Q: What is the target?

A: It is a UBC core domain-containing protein from green plants.

Q: Here is the target sequence: MASSSSSQLRLMSDLKAIINEPTGGCSASPLSDDNIFVWSATIFGPDETPWEGGVFSLRLTFGNNYPEKPPRVRFTSEMFHPNVYHDGTLCMDIIQDAWSPCHNVSTILTSVQSLLTDPNPASPANPEAAQLYQHDIQAYNKRVRRCARRSIESS

And here is the starting minibinder, 67 residues long: SKENRRMFNLLLAKLLDAHARSPRDPDALPDLAEELQRVADEARRKGQPEHEHSVRLMLNFARSFAQ

A model of the two together, with the target as the first chain:
């Protein structure tokens, strides 16, 4: 089993990558300085999409077996998306059965950004959102815009 | 800031080196922890909370593996 020091050093390297080359439209850092295994992240809704203007918070939770195993990724903002459960849990293949240790925090967040605008409705975490996405895109977009507005209304 | 990014990169390189040397040099991590403490305190005095946070992550690592 990989030692706790190796997983922590990998997470510091992930932080270095974010600091040196910030990814547009998202940010991330450990939530507190005494536990590098729990991160807070923010994804901004991409321009020219129904998500525009939204500010979506996430929690990433890593184990001492990272990067051999993926983190758990959960939205802490309310979401209306085919691949996000009601409790905010994100369902995405690269953090599940398609995980690779080559992924880091930056590539995970970039993938989440892409999933926001290109959902996978075939195996939905949210059937109502998947149904609207597939069969009534105008209603789907309206719900997404409401979600984006609600993301910035409270502190 | 550009200066804080350079400092973070330097301190992380020092941390990797100190960790690699620590089985043979019991002072490697404690000595770096003292430097990290001074840098964190300076970041606090300059009102740089994000930089301070990043440095304290390294400080906590160095202390936990200096035992």
């Amino acid at each position: 089993m990989a030692s706790s020091s190796s997983s922590q050093l990998r997470l510091m390297s992930d932080l270095k990558a974010i600091i040196n080359e910030p990814t547009g439209g998202c940010s991330a850092s450990p939530l507190s300085d005494d536990n590098i295994f729990v991160w807070s992240a923010t994804i901004f809704g991409p321009d020219e999409t129904p998500w525009e203007g939204g500010v979506f918070s996430l929690r990433l939770t890593f184990g001492n077996n990272y990067p051999e195993k993926p983190p758990r990724v959960r939205f802490t903002s309310e979401m209306f998306h085919p691949n996000v459960y009601h409790d905010g849990t994100l369902c995405m293949d690269i953090i599940q059965d398609a995980w690779s240790p080559c992924h880091n925090v930056s590539t995970i967040l970039t993938s989440v950004q892409s999933l926001l605008t290109d959902p996978n409705p075939a195996s939905p975490a949210n059937p109502e959102a998947a149904q609207l996405y597939q069969h009534d895109i105008q209603a789907y977009n309206k719900r997404v815009r409401r979600c984006a507005r609600r993301s910035i209304e409270s502190s | 800031s550009k200066e804080n990014r350079r400092m973070f990169n330097l301190l992380l390189a020092k941390l990797l080196d100190a960790h690699a040397r620590s089985p043979r040099d019991p002072d490697a991590l404690p000595d770096l922890a003292e430097e990290l403490q001074r840098v964190a305190d300076e970041a606090r005095r300059k009102g740089q909370p994000e930089h301070e946070h990043s440095v304290r992550l390294m400080l906590n690592f160095a202390r936990s593996f200096a035992q």

Where do they meet?

A: The site combines a target helix, spanning S5 to N20, with a strand and loop from S29 to I36. The binder faces it with helices 1 and 3. Each trial is compared with the parent sequence, meaning the best design so far. All structures and effects on binding are computed, not measured, and reflect how a structure prediction model judges the interface.

Q: What happens with L12A, in binder helix 1?

A: L12 rests against target M12 and K16. The substitution comes out behind in the prediction. Alanine only grazes target M12, the binder shifts, and binder H53 loses its hydrogen bond to the target backbone. Leucine's bulk probably helps hold the binder in register.

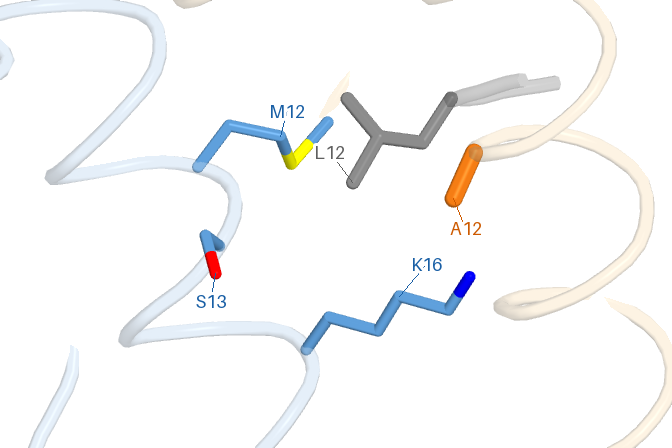
L12A beside target M12, S13 and K16, with the old side chain gray, the new one orange and target residues blue. Only one of the repeated predictions is pictured each time, with dashes for its possible hydrogen bonds; the discussion ignores those that don't recur across predictions.

Q: And F61Y, in helix 3?

A: Binder F61 lies against target S5, Q8, L9 and M12. Tyrosine scores far below the parent sequence, and the complex cannot be modelled with confidence. The added hydroxyl may be hard to fit against this largely nonpolar patch.

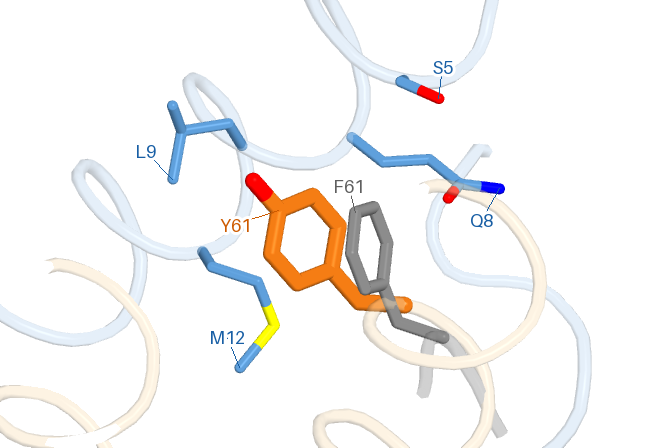
F61Y with target S5, Q8, L9 and M12.

Q: How does L15F fare?

A: The binder's L15, in helix 1, touches target M12. This variant ranks worse. Its placement is uncertain, so it is only an inference that the rigid ring is too bulky here.

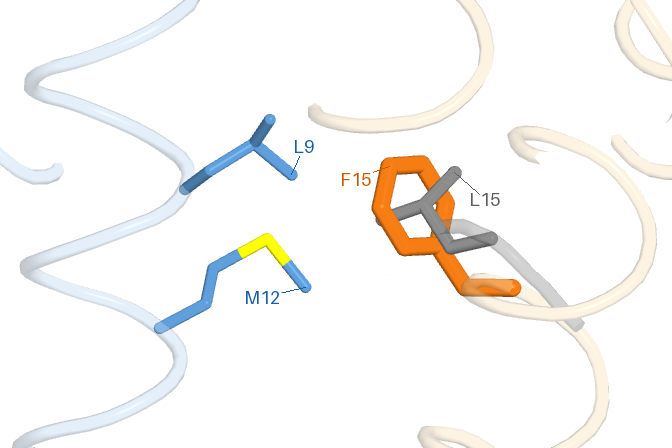
L15F near target L9 and M12.

Q: What does F8W do?

A: Binder F8, also in helix 1, covers target L15, K16 and I19. Tryptophan is predicted to impair binding severely. No reliable arrangement emerges, perhaps because the double ring overfills a space that suits a single one.

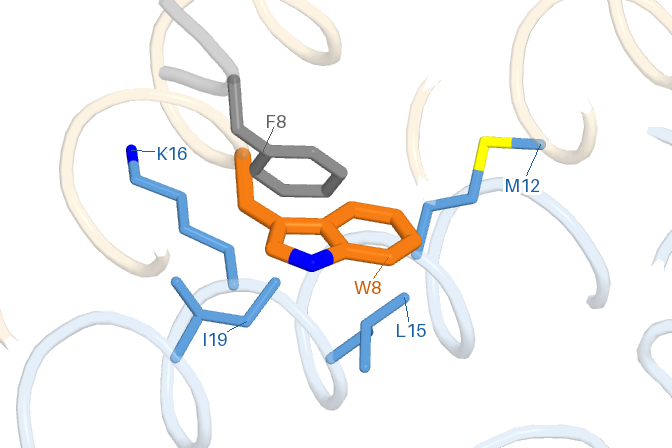
F8W laid onto the parent's pose, with target M12, L15, K16 and I19.

Q: What about N60G?

A: From helix 3, binder N60 hydrogen-bonds to the backbone of target D33. The glycine variant is a poorer predicted binder, with no well-defined position on the target. Glycine has no side chain to make that bond, and it may also loosen the helix.

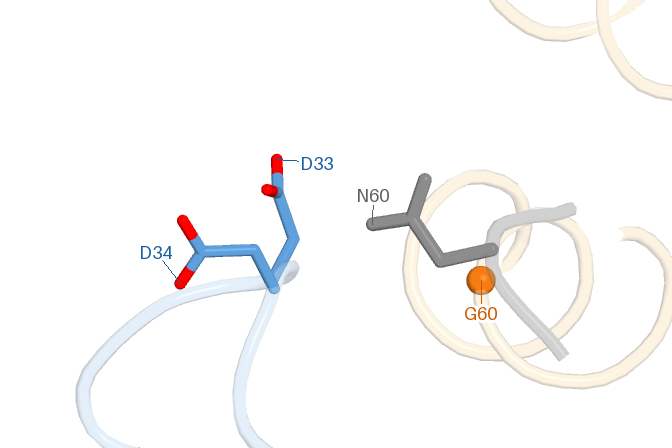
N60G laid onto the parent's pose, with target D33 and D34.

Q: And H53Y?

A: Binder H53, in helix 3, hydrogen-bonds to the backbone of target P30 and leans on S32 and D33. Tyrosine ranks far worse, and its contacts cannot be trusted. Its hydroxyl-tipped ring may reach too far for the space beside the loop.

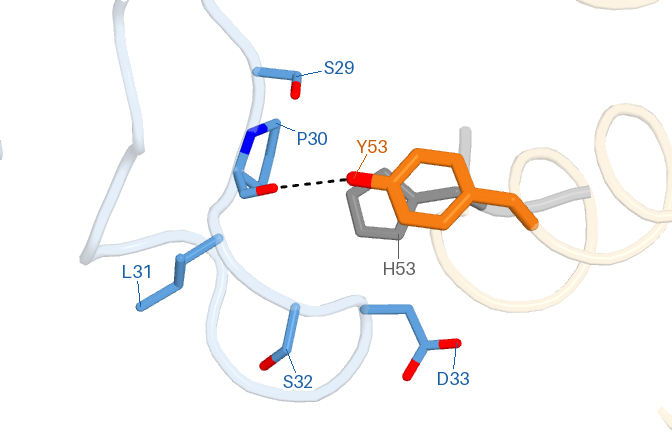
H53Y beside target S29 through D33.

Q: How does L57V compare?

A: Binder L57, a helical turn further along, sits against target P30, D33 and I36. Valine comes out ahead in the prediction and joins the parent sequence. It keeps those partners, while binder N60 gains a further hydrogen bond to target D33 and a contact with D34. Binder H19 eases away from target L9. The shorter side chain plausibly lets helix 3 settle closer to the loop.

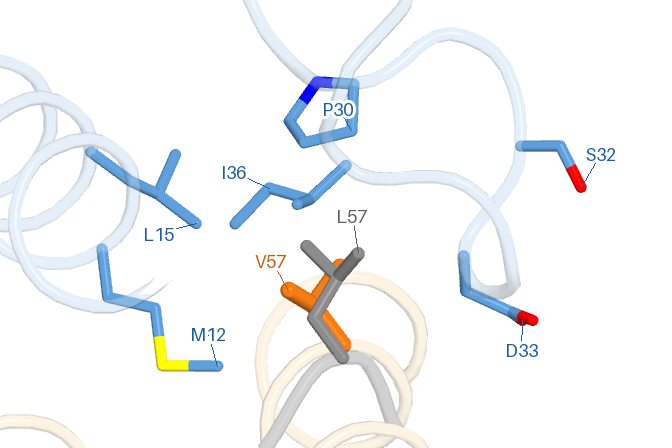
L57V with target P30, D33, I36 and their neighbors.

Q: What comes of F8V?

A: Binder F8 still spans target L15, K16 and I19. The variant scores below the new parent sequence. Of those partners, valine reaches only I19. Binder L12 trades target M12 for target L15, and some loop contacts disappear. Taken with the tryptophan result, this suggests phenylalanine is about the size this patch accommodates.

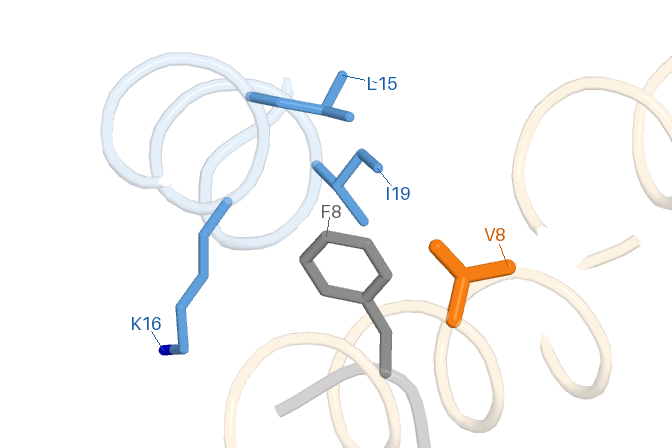
F8V with target L15, K16 and I19.

Q: And N9Y?

A: Binder N9, in helix 1, forms a hydrogen bond with target N20. Tyrosine falls far behind in the prediction, leaving no dependable model of the complex. A large ring probably cannot reproduce the short polar link that asparagine makes.

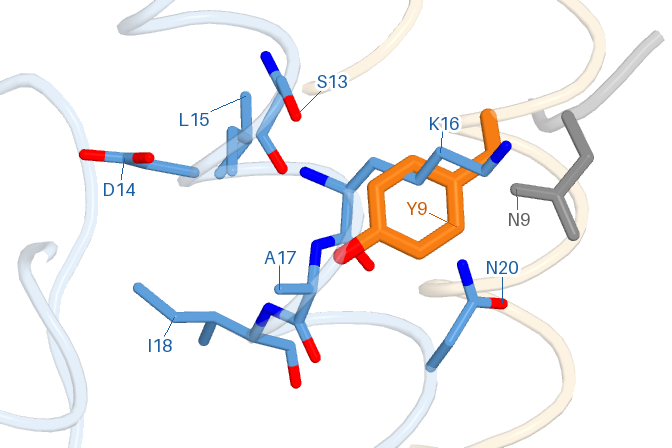
N9Y laid onto the parent's pose, with target K16, N20 and nearby residues.

Q: What is the effect of M58I?

A: In the parent sequence, M58 of helix 3 just brushes target M12. Isoleucine makes a much poorer predicted binder, with no settled docking. So light a contact does not explain so large an effect, though branching near the backbone might disturb local packing.

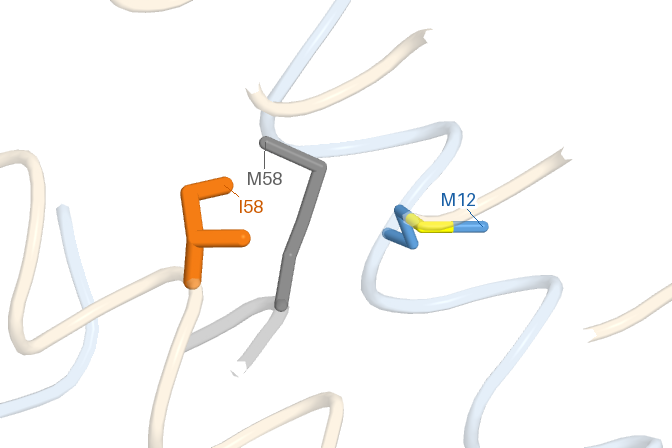
M58I next to target M12.

Q: How about L12I?

A: Binder L12 contacts target M12 and K16. Its isomer ranks worse. Isoleucine retains both partners, while binder R5 loses target I19 and binder H19 regains target L9. Those changes give no clear cause, but alongside alanine they suggest that leucine's shape matters as well as its size.

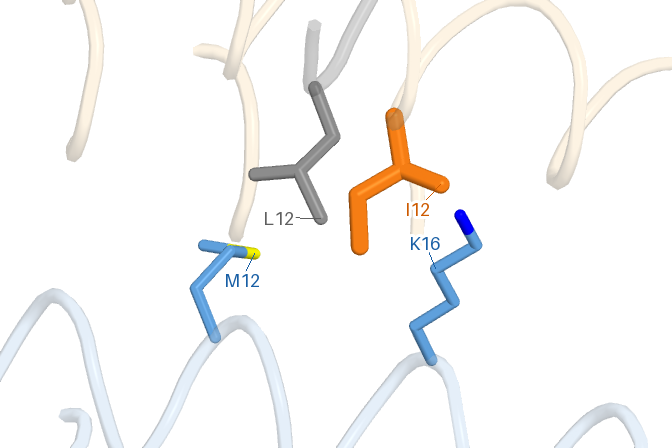
L12I with target M12 and K16.

Q: And M58R?

A: This again replaces the binder methionine that skims target M12. Arginine scores far below it, and the binding geometry is unresolved. A charge may be unwelcome in these nonpolar surroundings. Both substitutions here are consistent with a need for a flexible, uncharged chain.

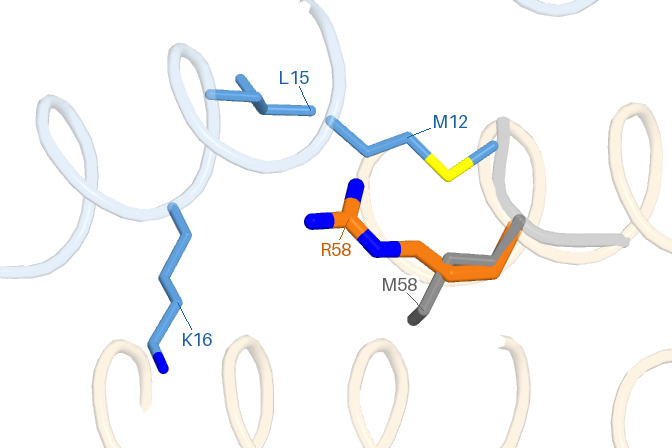
M58R laid onto the parent's pose, with target M12, L15 and K16.

Q: What happens with H19M?

A: Binder H19, in helix 1, makes only glancing contact with target S5 and L9. Methionine is predicted to improve binding and is carried forward. It nestles against target L9, whose hydrocarbon side chain likely suits it better than it suits a polar ring.

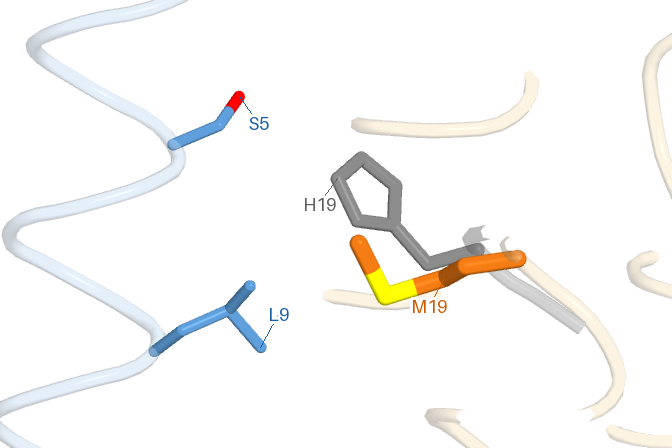
H19M near target S5 and L9.

Q: How does F61V fare?

A: Binder F61 now touches target Q8, L9 and M12. Valine ranks better and enters the parent sequence. It contacts target M12 and I36, bridging helix and loop. Binder F8 also gains target M12, and binder F65 gains target Q8 and L9. Removing the ring seems to give the neighbors room to close in, which fits the poor showing of the larger tyrosine.

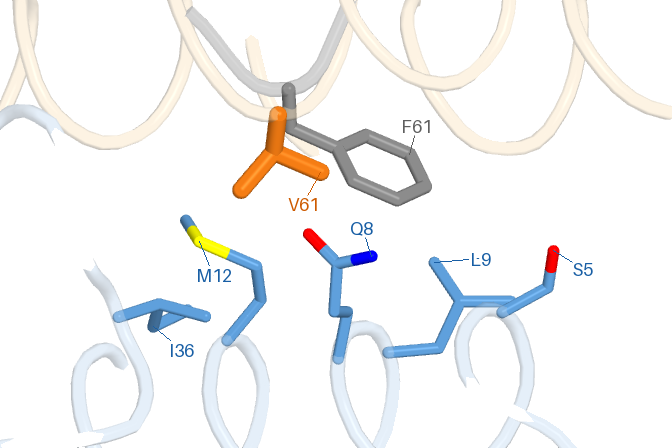
F61V with target S5, Q8, L9, M12 and I36.

Q: What about L16E?

A: Binder L16, in helix 1, lies against target L9. Glutamate comes out far ahead in the prediction and is kept. It hardly reaches target L9, which binder L15 now contacts and binder M19 no longer does. These contacts do not account for the size of the gain. Possibly the position is exposed enough to favor a charged, helix-friendly residue.

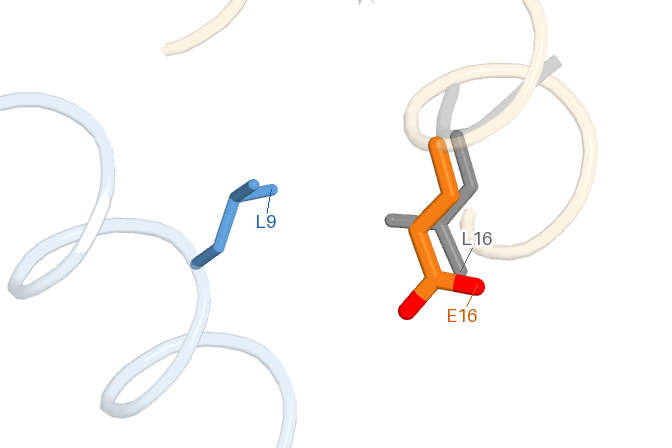
L16E beside target L9.

Q: What does H53V do?

A: Binder H53 still hydrogen-bonds to the backbone of target P30 and rests on S32 and D33. Valine is predicted to impair binding greatly. Only a faint contact with target D33 remains. It is probably too short to cover the loop, although this trial removes the packing and the hydrogen bond together.

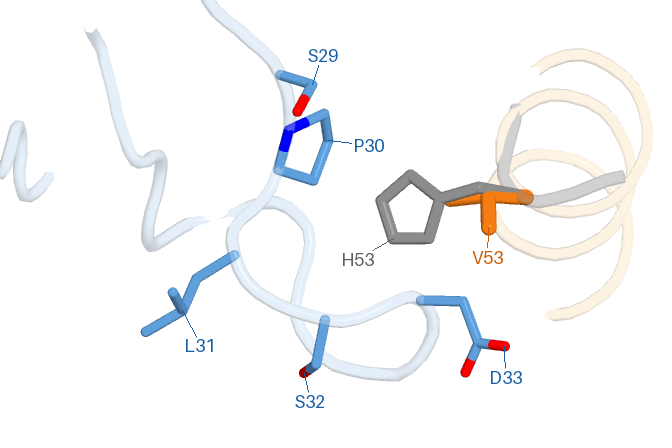
H53V beside target S29 through D33.

Q: And H53F?

A: It replaces the same histidine, with its bond to target P30 and its contacts with S32 and D33. The variant ranks about level with the parent sequence, which keeps histidine. Phenylalanine lies against target P30, S32 and D33 without the hydrogen bond. A flat ring of suitable size therefore seems to be the main requirement, with valine too small and tyrosine too long.

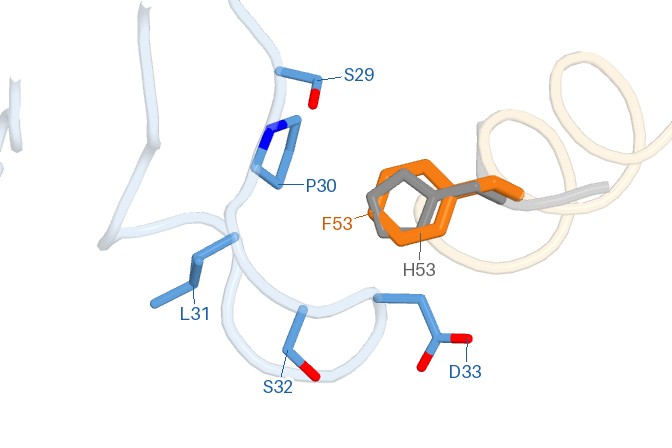
H53F beside target S29 through D33.

Q: Which design ranks best overall?

A: The one carrying L16E, H19M, L57V and F61V. It is a far better predicted binder than the start, and its interface is modelled with confidence. Its sequence is: SKENRRMFNLLLAKLEDAMARSPRDPDALPDLAEELQRVADEARRKGQPEHEHSVRVMLNVARSFAQ

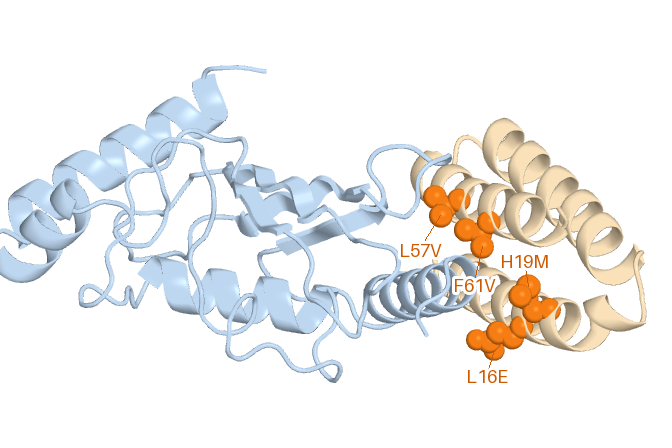
The whole final complex, with the target pale blue, the binder pale orange and the side chains that differ from the start as orange spheres.

Q: What does this target want from a binder?

A: Along the target helix, the predictions favor closely fitted nonpolar side chains. Binder F8 covers target M12, L15, K16 and I19, binder L12 meets target M12 and K16, and binder L15 meets target L9. A short polar residue, binder N9, links to target N20. Binder R5 and F65 add packing at either end, though neither is varied here.

At the target strand and loop, they favor histidine or phenylalanine at binder position 53, a compact valine at 57, and asparagine at 60 to hydrogen-bond with target D33. Near target M12, they prefer methionine at binder position 58 and valine at 61. At the rim, glutamate at 16 and methionine at 19 are favored, although neither ends up as a main contact.

The predictions disfavor larger rings at binder positions 8 and 61, tyrosine at 9 or 53, and phenylalanine at 15. They also disfavor trimming 8, 12, 53 or 60 to small side chains, isoleucine at 12 or 58, and arginine at 58. Size has to be judged position by position: valine is predicted to improve binding at 57 and 61, yet to impair it at 8 and 53.